Scientist: The target is Phage PVL protein: MKIVTKKQLNLSQLIEWIWENEIKNISCRRLNRRVFEYVWVNENSDIEFNEDMVFRKDDMFEFEVEEEITENTRFKELVCLDVDDDYCSYKNVSISDFLGDRVRAVYISNDDFTMTLIWHDGKLVG

The starting nanobody, numbered sequentially along its chain, is: QVQLQESGGGLVQPGGSLRLSCAASGTTIRNRALGWYRQAPGKERELVASIITARRIYYAESVEGRFTISRDNVKNTLYLQMNSLKPEDTAMYYCRDEVHGSWGQGTQVTVSS

The two are predicted to dock like this:
């Protein structure tokens, strides 16, 4: 299953992640600015940006990542909706750790405070 | 270097529809931040809509529900579908490469009876 998650990194973390993983063809939006400003990662993993951008040490950038997951993939944190409509978070777990009897849905947390559904009704979404 | 060319503007009656096109060259537009802006006479350019991916789209409040931004990655073309047009939508419409701030030449949209 492929999922899309949102990540946020500062500039140094972003550059390291791009080059270590040869990331290509994504736009990364700078957060907490009154106008939309972007960094583009081209097909050669080079970093493009507007010549007038001034980068601050505490700037954060938001981008999307496609990831391949299975029911055995381990996550730092999963949020589960149980049969009583309660949300609970679990650390260092996989979907397979829940057995499915009391869990209706499983989500991952995005860095923008949203959640992405990844599993429900006994199977991965998508 | 990115080059942008708008087309599809024209004269339309209130309530009508138009589809604007912005042909891009010099870069792929897939996942690239692009936007549509407009400028009415005597006013500043304003953002109408922007897109990064199909899931990351912004619309100005004045056009939400009436306008749709999209792209065709094969044709390398950005679109703005404008429905339920009003006289206040009359403006020169520009596409913009949000990465470098490059503008197209613009296409005129005029809504009048």
């Amino acid at each position: 299953m492929k999922i899309v998650t949102k990540k946020q990194l500062n500039l140094s973390q972003l550059i390291e992640w791009i080059w270590e993983n040869e990331i290509k063809n994504i736009s990364c939006r700078r957060l907490n600015r009154r106008v939309f400003e972007y960094v583009w990662v081209n097909e050669n993993s080079d970093i493009e940006f507007n010549e007038d951008m001034v980068f601050r040490k505490d700037d954060m950038f938001e981008f999307e990542v496609e990831e391949e997951i299975t029911e055995n993939t381990r996550f730092k944190e999963l949020v589960c909706l149980d049969v009583d409509d309660d949300y609970c978070s679990y650390k260092n777990v996989s979907i397979s750790d829940f057995l499915g009897d009391r869990v209706r849905a499983v989500y991952i947390s995005n860095d923008d405070f949203t959640m992405t559904l990844i599993w429900h009704d006994g199977k991965l979404v998508g | 270097q990115v080059q942008l060319q708008e087309s599809g503007g024209g004269l339309v009656q209130p309530g009508g529809s138009l589809r604007l096109s912005c042909a891009a060259s010099g870069t792929t537009i897939r996942n690239r931040a692009l936007g549509w802006y407009r400028q009415a006479p005597g006013k500043e350019r304003e953002l109408v809509a922007s897109i990064i991916t199909a899931r990351r789209i912004y619309y100005a409040e004045s056009v939400e529900g009436r306008f749709t931004i999209s792209r065709d990655n094969v044709k390398n073309t950005l679109y703005l579908q404008m429905n339920s047009l009003k006289p206040e939508d009359t403006a020169m419409y520009y596409c913009r490469d949000e990465v470098h701030g490059s503008w197209g030449q613009g296409t005129q949209v005029t809504v009048s009876s």

Colleague: All structures and outcomes here are computed predictions, and none has been confirmed by experiment.

Scientist: The first trial is H100→K in the binder's CDR3. The histidine hydrogen-bonds to target E48 and the F49 backbone, and its own backbone bonds to target N50. What happens?

Colleague: It ranks about the same, so the starting design remains our template. Lysine keeps the bonds to F49 and N50 but loses the one to E48, which suggests that bond is dispensable.

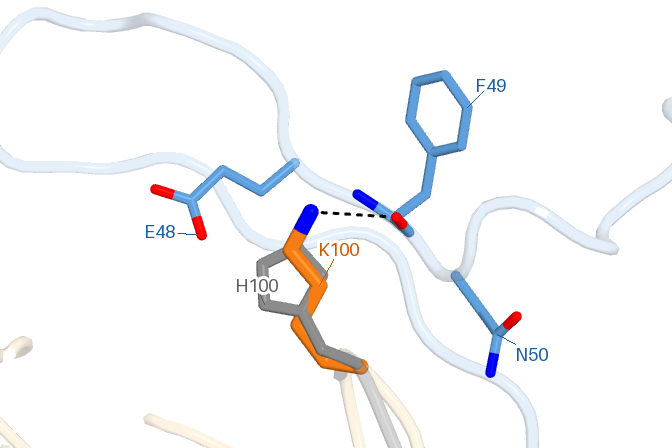
H100→K beside target E48, F49 and N50, with the old side chain gray, the new one orange and target residues blue. The close-ups each come from a single predicted structure, whose polar contacts are dashed; only those that persist from model to model count as bonds in the text.

Scientist: Next come R56→K and V99→D. In CDR2, R56 salt-bridges target E62 and touches E64, close to the like-charged R29. In CDR3, V99 rests against target W40 and E48 and shares a backbone hydrogen bond with N50.

Colleague: The pair is predicted to impair binding severely, and no reliable pose emerges. Aspartate may be repelled by target E48, though the two substitutions can't be separated.

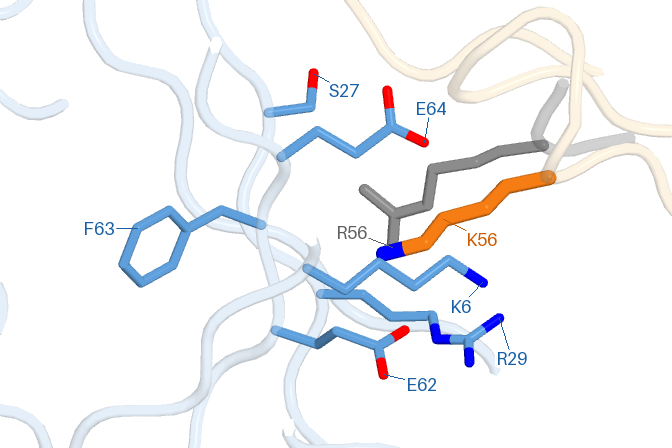
R56→K, overlaid on the template's pose, near target R29, E62 and E64.

Scientist: What about T27→L in CDR1, with S50→V and R55→Y in CDR2? T27 grazes target W40, S50 grazes target F36 and Y38, and R55 lies against target V4.

Colleague: That ranks worse. The binder's placement is uncertain, so the contacts offer no explanation.

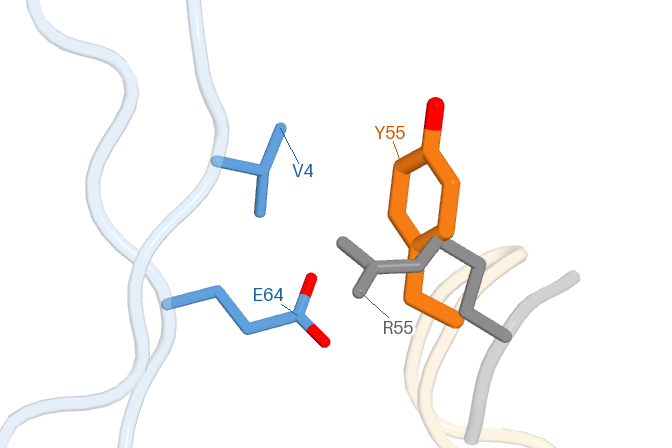
R55→Y near target V4 and E64.

Scientist: Take S50→W, T53→R and R56→W, all in CDR2. S50 brushes target F36 and Y38, T53 brushes target E64, and R56 has its salt bridge to E62.

Colleague: These are expected to hurt badly, and they leave no dependable pose. So much bulk in one loop may be hard to accommodate.

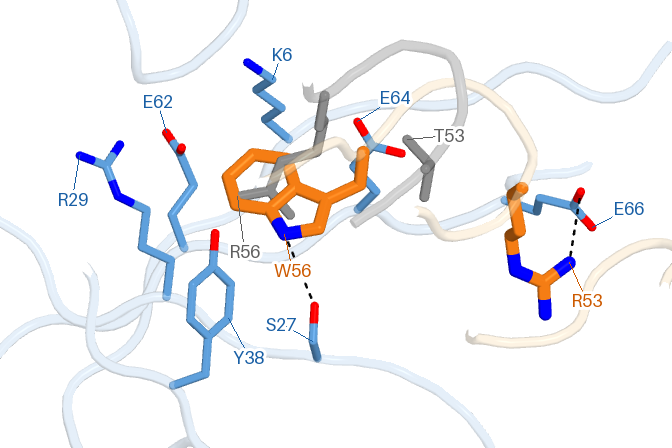
R56→W and T53→R near target R29, Y38, E62 and E64.

Scientist: And T27→F, I52→N and V99→Y? T27 is at the edge of target W40, I52 in CDR2 leans on target Y38, and V99 sits against W40 and E48.

Colleague: This trial ranks far worse, with no clear docking position. Asparagine may weaken the nonpolar contact with Y38, or tyrosine may crowd the valine's site.

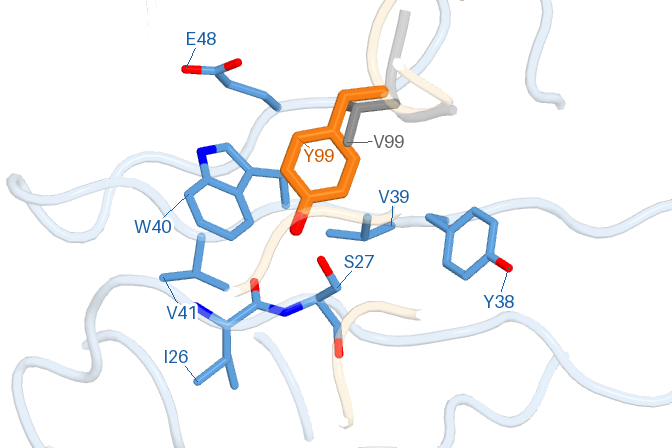
V99→Y, overlaid on the template's pose, near target Y38, W40 and E48.

Scientist: Suppose we combine T28→D in CDR1 with V99→L. Both original residues contact target W40.

Colleague: A large impairment of binding is predicted, and the pose is unresolved. The indole may be a poor neighbour for aspartate, or leucine may be the wrong shape despite being hydrophobic.

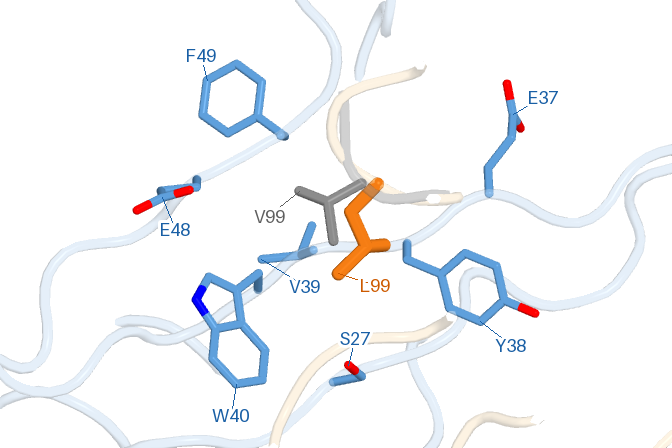
V99→L, overlaid on the template's pose, near target Y38, W40 and E48.

Scientist: Now R56→D alone. The arginine pairs with target E62 and touches E64, with target R29 nearby.

Colleague: It is predicted to improve binding and becomes the template. D56 salt-bridges target K6, although it sits near the like-charged E62. Binder R55 gains a salt bridge to target E64, and binder T53 settles against that glutamate. Reversing the charge probably relieves repulsion from R29 and lets the loop sit more comfortably.

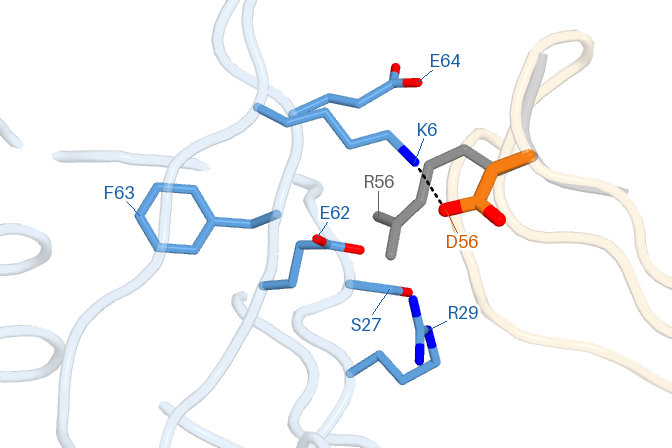
R56→D among target K6, R29, E62 and E64.

Scientist: On that template, consider R30→I, D56→K and Y58→V. R30 in CDR1 skims target N25 and W40, D56 pairs with target K6, and Y58 in CDR2 contacts target F36.

Colleague: The combination ranks far worse and can't be placed reliably. Restoring a positive charge near target K6 and R29 is a plausible cause, but it isn't isolated.

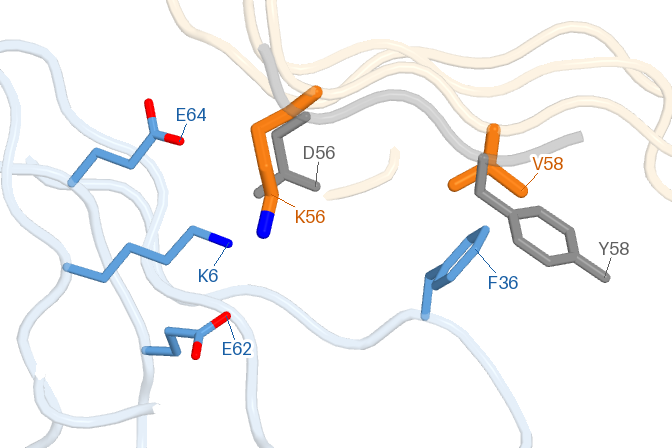
D56→K and Y58→V near target K6, F36, E62 and E64.

Scientist: How do I52→P and T53→N fare? I52 rests on target Y38, while T53 now hydrogen-bonds to target E64.

Colleague: They are expected to hurt. Proline still meets Y38, and asparagine touches E64 without the hydrogen bond. The backbones of binder A54 and R55 bond to E64 instead, and binder S50 moves against target F36. Those gains apparently don't offset the lost bond or proline's constraint on the loop.

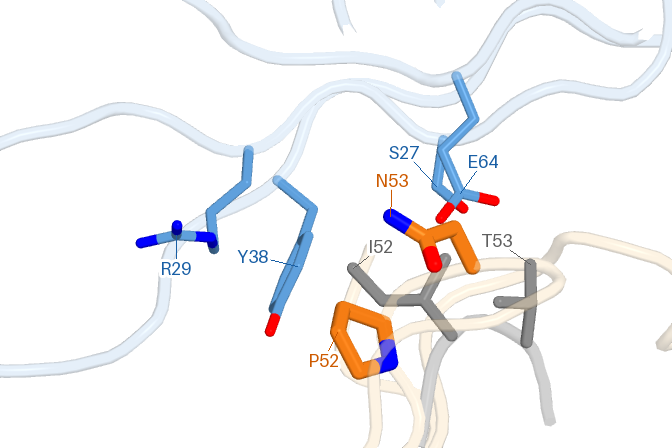
I52→P and T53→N near target S27, R29, Y38 and E64.

Scientist: Next are A33→Y, S50→L and V99→A. A33 in CDR1 touches target Y38 and bonds through its backbone to target S27. S50 lightly contacts F36 and Y38, and V99 lies against W40 and E48.

Colleague: Together they rank much worse, without a trustworthy pose. The larger residues may crowd target Y38, while alanine may leave a gap beside W40.

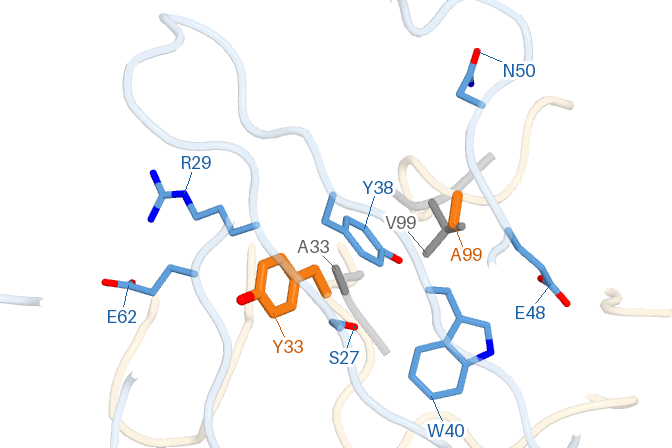
V99→A and A33→Y near target S27, Y38, W40 and E48.

Scientist: What of A33→M with E98→K in CDR3? Both old side chains lie against target Y38.

Colleague: The prediction is sharply impaired binding, with the placement in doubt. Extra bulk or reversed charge beside that ring could be responsible.

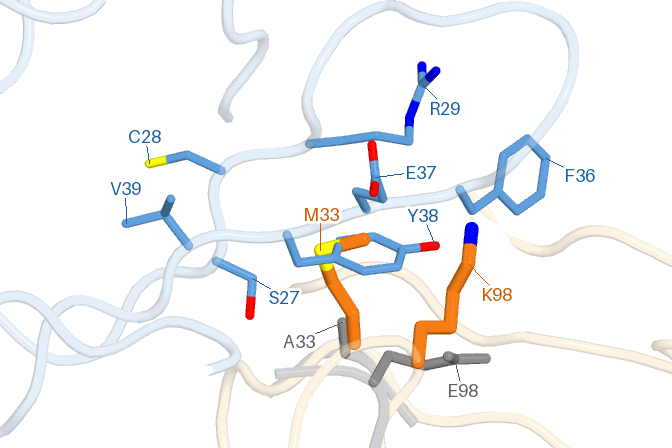
A33→M and E98→K, overlaid on the template's pose, near target S27, R29 and Y38.

Scientist: Then R32→L and V99→Q. Both old residues contact target W40, and R32 in CDR1 also salt-bridges target E48.

Colleague: That is expected to hurt greatly, and no convincing complex forms. Leucine can't supply the salt bridge, and glutamine is longer and more polar than valine, so either may contribute.

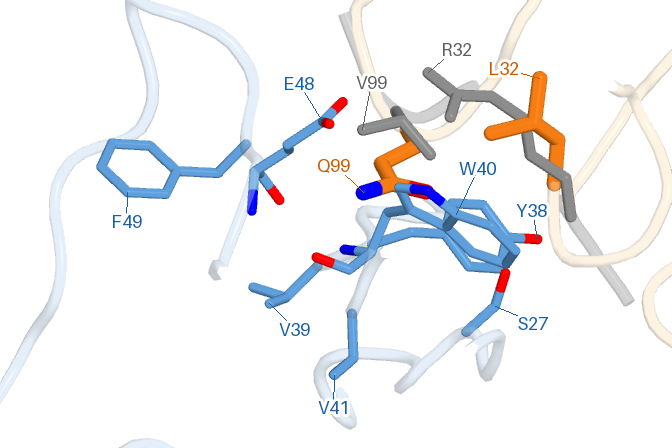
V99→Q and R32→L, overlaid on the template's pose, near target W40, E48 and F49.

Scientist: How about I52→V with H100→K? I52 contacts target Y38, and H100 hydrogen-bonds to target E48, F49 and N50.

Colleague: This ranks better, and both substitutions enter the template. Valine retains Y38, lysine retains F49 and N50 but gives up E48, and binder D56 gains a salt bridge to target R29. The smaller valine may let CDR2 settle closer. Lysine alone made little difference earlier, but that was on another template, so the credit stays shared.

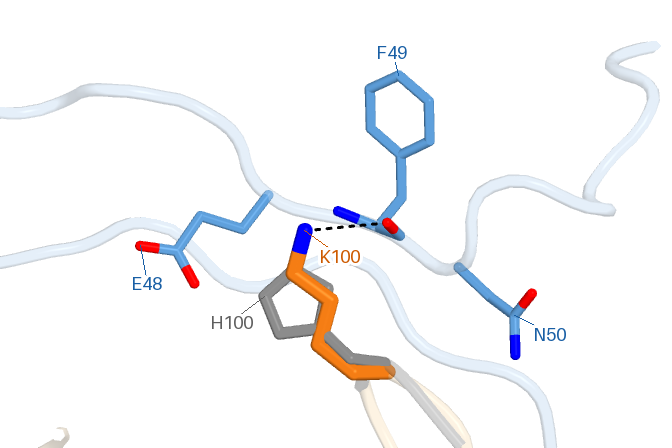
H100→K beside target E48, F49 and N50.

Scientist: Now take R30→I, Y58→L and G101→L. R30 only brushes target N25 and W40, Y58 lies against target F36, and G101 in CDR3 hardly reaches target N50.

Colleague: The set is predicted to improve binding and is carried forward. I30 fits against N25, and its backbone hydrogen-bonds to W40. L101 rests on N50, and binder K100 gains contact with target F49. Meanwhile L58 only grazes F36, and binder framework residue L47 loses touch with it. The closer fit of CDR1 and CDR3 probably outweighs that loss. I30 also appeared in a poorly ranked trial, so its own contribution is uncertain.

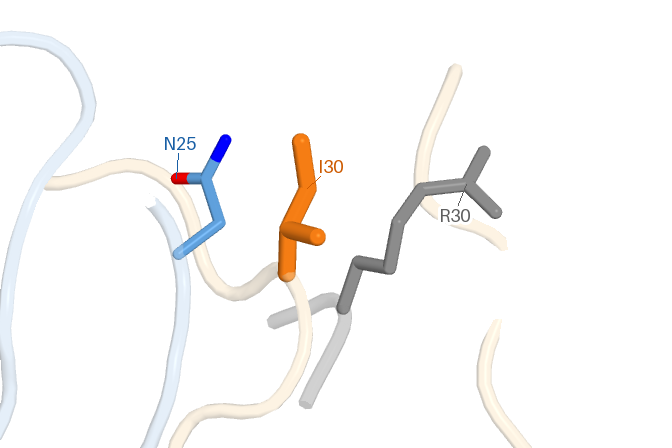
R30→I beside target N25.

Scientist: What happens with A33→V, D56→W and E98→V? A33 and E98 contact target Y38, and D56 pairs with target R29.

Colleague: They rank far worse, leaving the pose undetermined. Tryptophan can't form the salt bridge, and the branched valines may fit poorly around Y38.

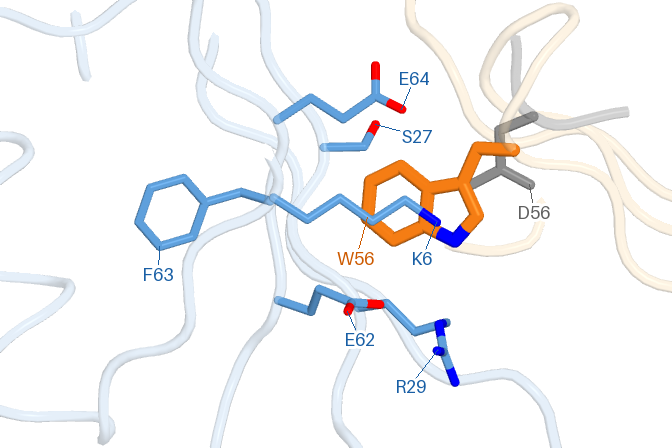
D56→W near target K6, R29, E62 and E64.

Scientist: And L58→D by itself? The leucine makes only glancing contact with target F36.

Colleague: Predicted binding is essentially unchanged, and the template keeps leucine. Aspartate grazes F36 too, suggesting that this position now contributes little.

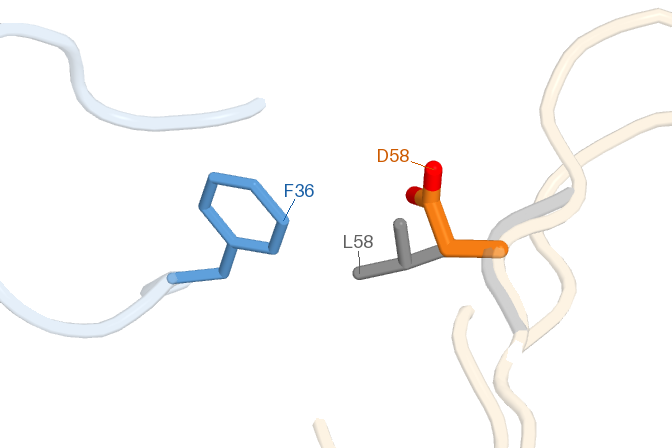
L58→D beside target F36.

Scientist: Consider K100→E. The lysine lies along target F49 and bonds to its backbone, while its own backbone bonds to target N50.

Colleague: It is expected to hurt a great deal, and the binder has no reliable placement. Histidine and lysine can both donate a side-chain hydrogen bond to the F49 backbone, whereas glutamate normally can't. It may also be repelled by target E48.

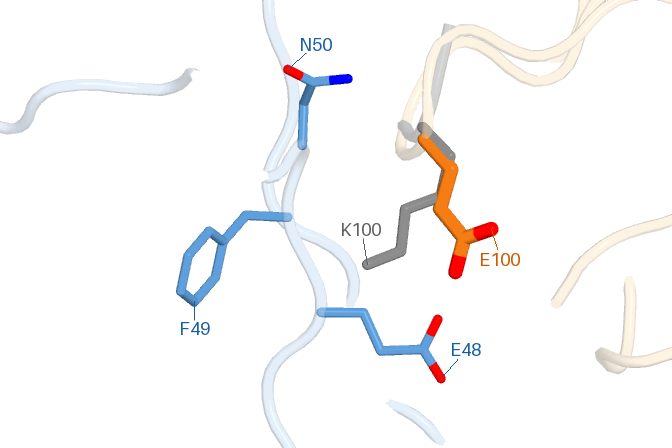
K100→E, overlaid on the template's pose, near target E48, F49 and N50.

Scientist: What about V99→M? Valine now nestles against target W40, E48 and F49, with its backbone bonded to that of N50.

Colleague: Methionine ranks far worse. It reaches further, to target Y38 and V39, and binder L47 and L58 close onto target F36. However, the backbone bond to N50 disappears, binder I30 loses N25 and W40, and binder R32 loses its salt bridge to E48. The longer side chain seems to push the surrounding interface out of position.

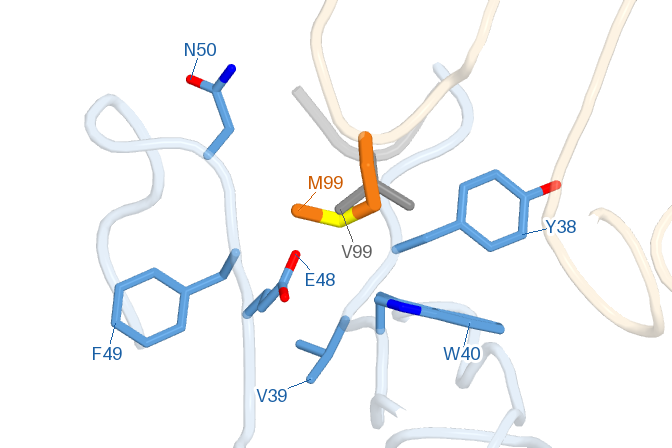
V99→M among target Y38, V39, W40, E48, F49 and N50.

Scientist: Take R32→S with A33→G. R32 contacts target W40 and pairs with E48, while A33 touches target Y38 and bonds to S27.

Colleague: This is predicted to impair binding heavily, with no settled pose. Trimming both side chains probably sacrifices the salt bridge and aromatic contacts, and glycine may loosen the loop.

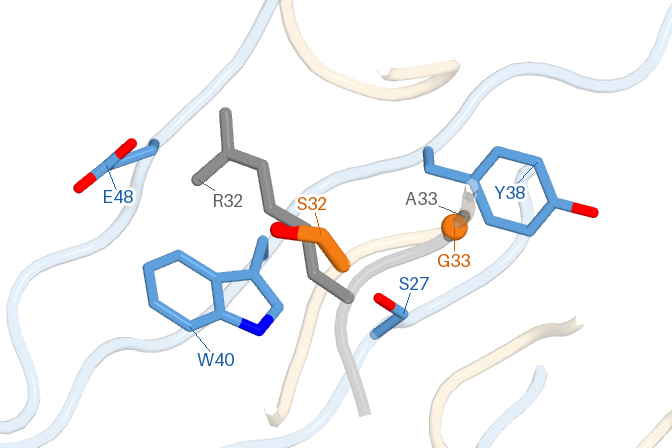
R32→S and A33→G, overlaid on the template's pose, near target S27, Y38, W40 and E48.

Scientist: Which design comes out best overall?

Colleague: The one carrying R30→I, I52→V, R56→D, Y58→L, H100→K and G101→L. It ranks far better than the start, though its predicted interface is only moderately certain.

Its sequence is: QVQLQESGGGLVQPGGSLRLSCAASGTTIINRALGWYRQAPGKERELVASIVTARDILYAESVEGRFTISRDNVKNTLYLQMNSLKPEDTAMYYCRDEVKLSWGQGTQVTVSS

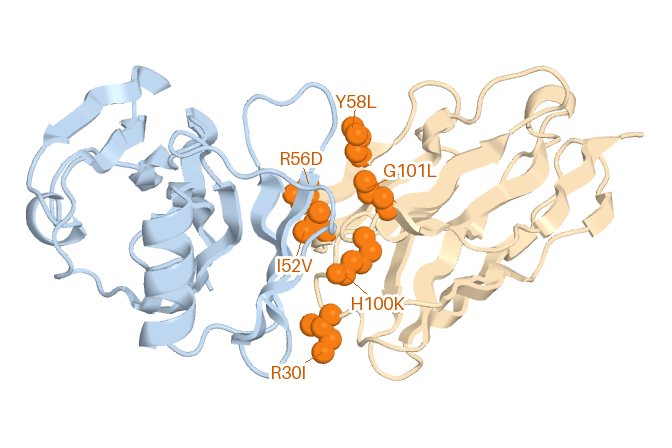
The final complex, with the target pale blue, the binder pale orange and side chains that differ from the start as orange spheres.

Scientist: So what does this target want from a binder?

Colleague: The predictions favor a close fit around target Y38, W40 and E48 through N50. Binder position 99 suits a compact valine: methionine alone ranks far worse, as does every combination replacing it. Position 100 suits a hydrogen-bond donor such as lysine or histidine. Position 56 suits aspartate, facing target K6 or R29, while binder T53 and R55 engage target E64.

With less direct evidence, the predictions favor keeping binder R32 against target W40 and E48, binder N31 bonded to target N25 and S27, and binder A33 and E98 against target Y38. The best design also has valine at 52 and aliphatic side chains at 30 and 101, while 58 tolerates leucine or aspartate. They argue against a longer side chain at 99, a negative charge at 100 and a positive charge at 56, and more tentatively against added bulk beside target Y38.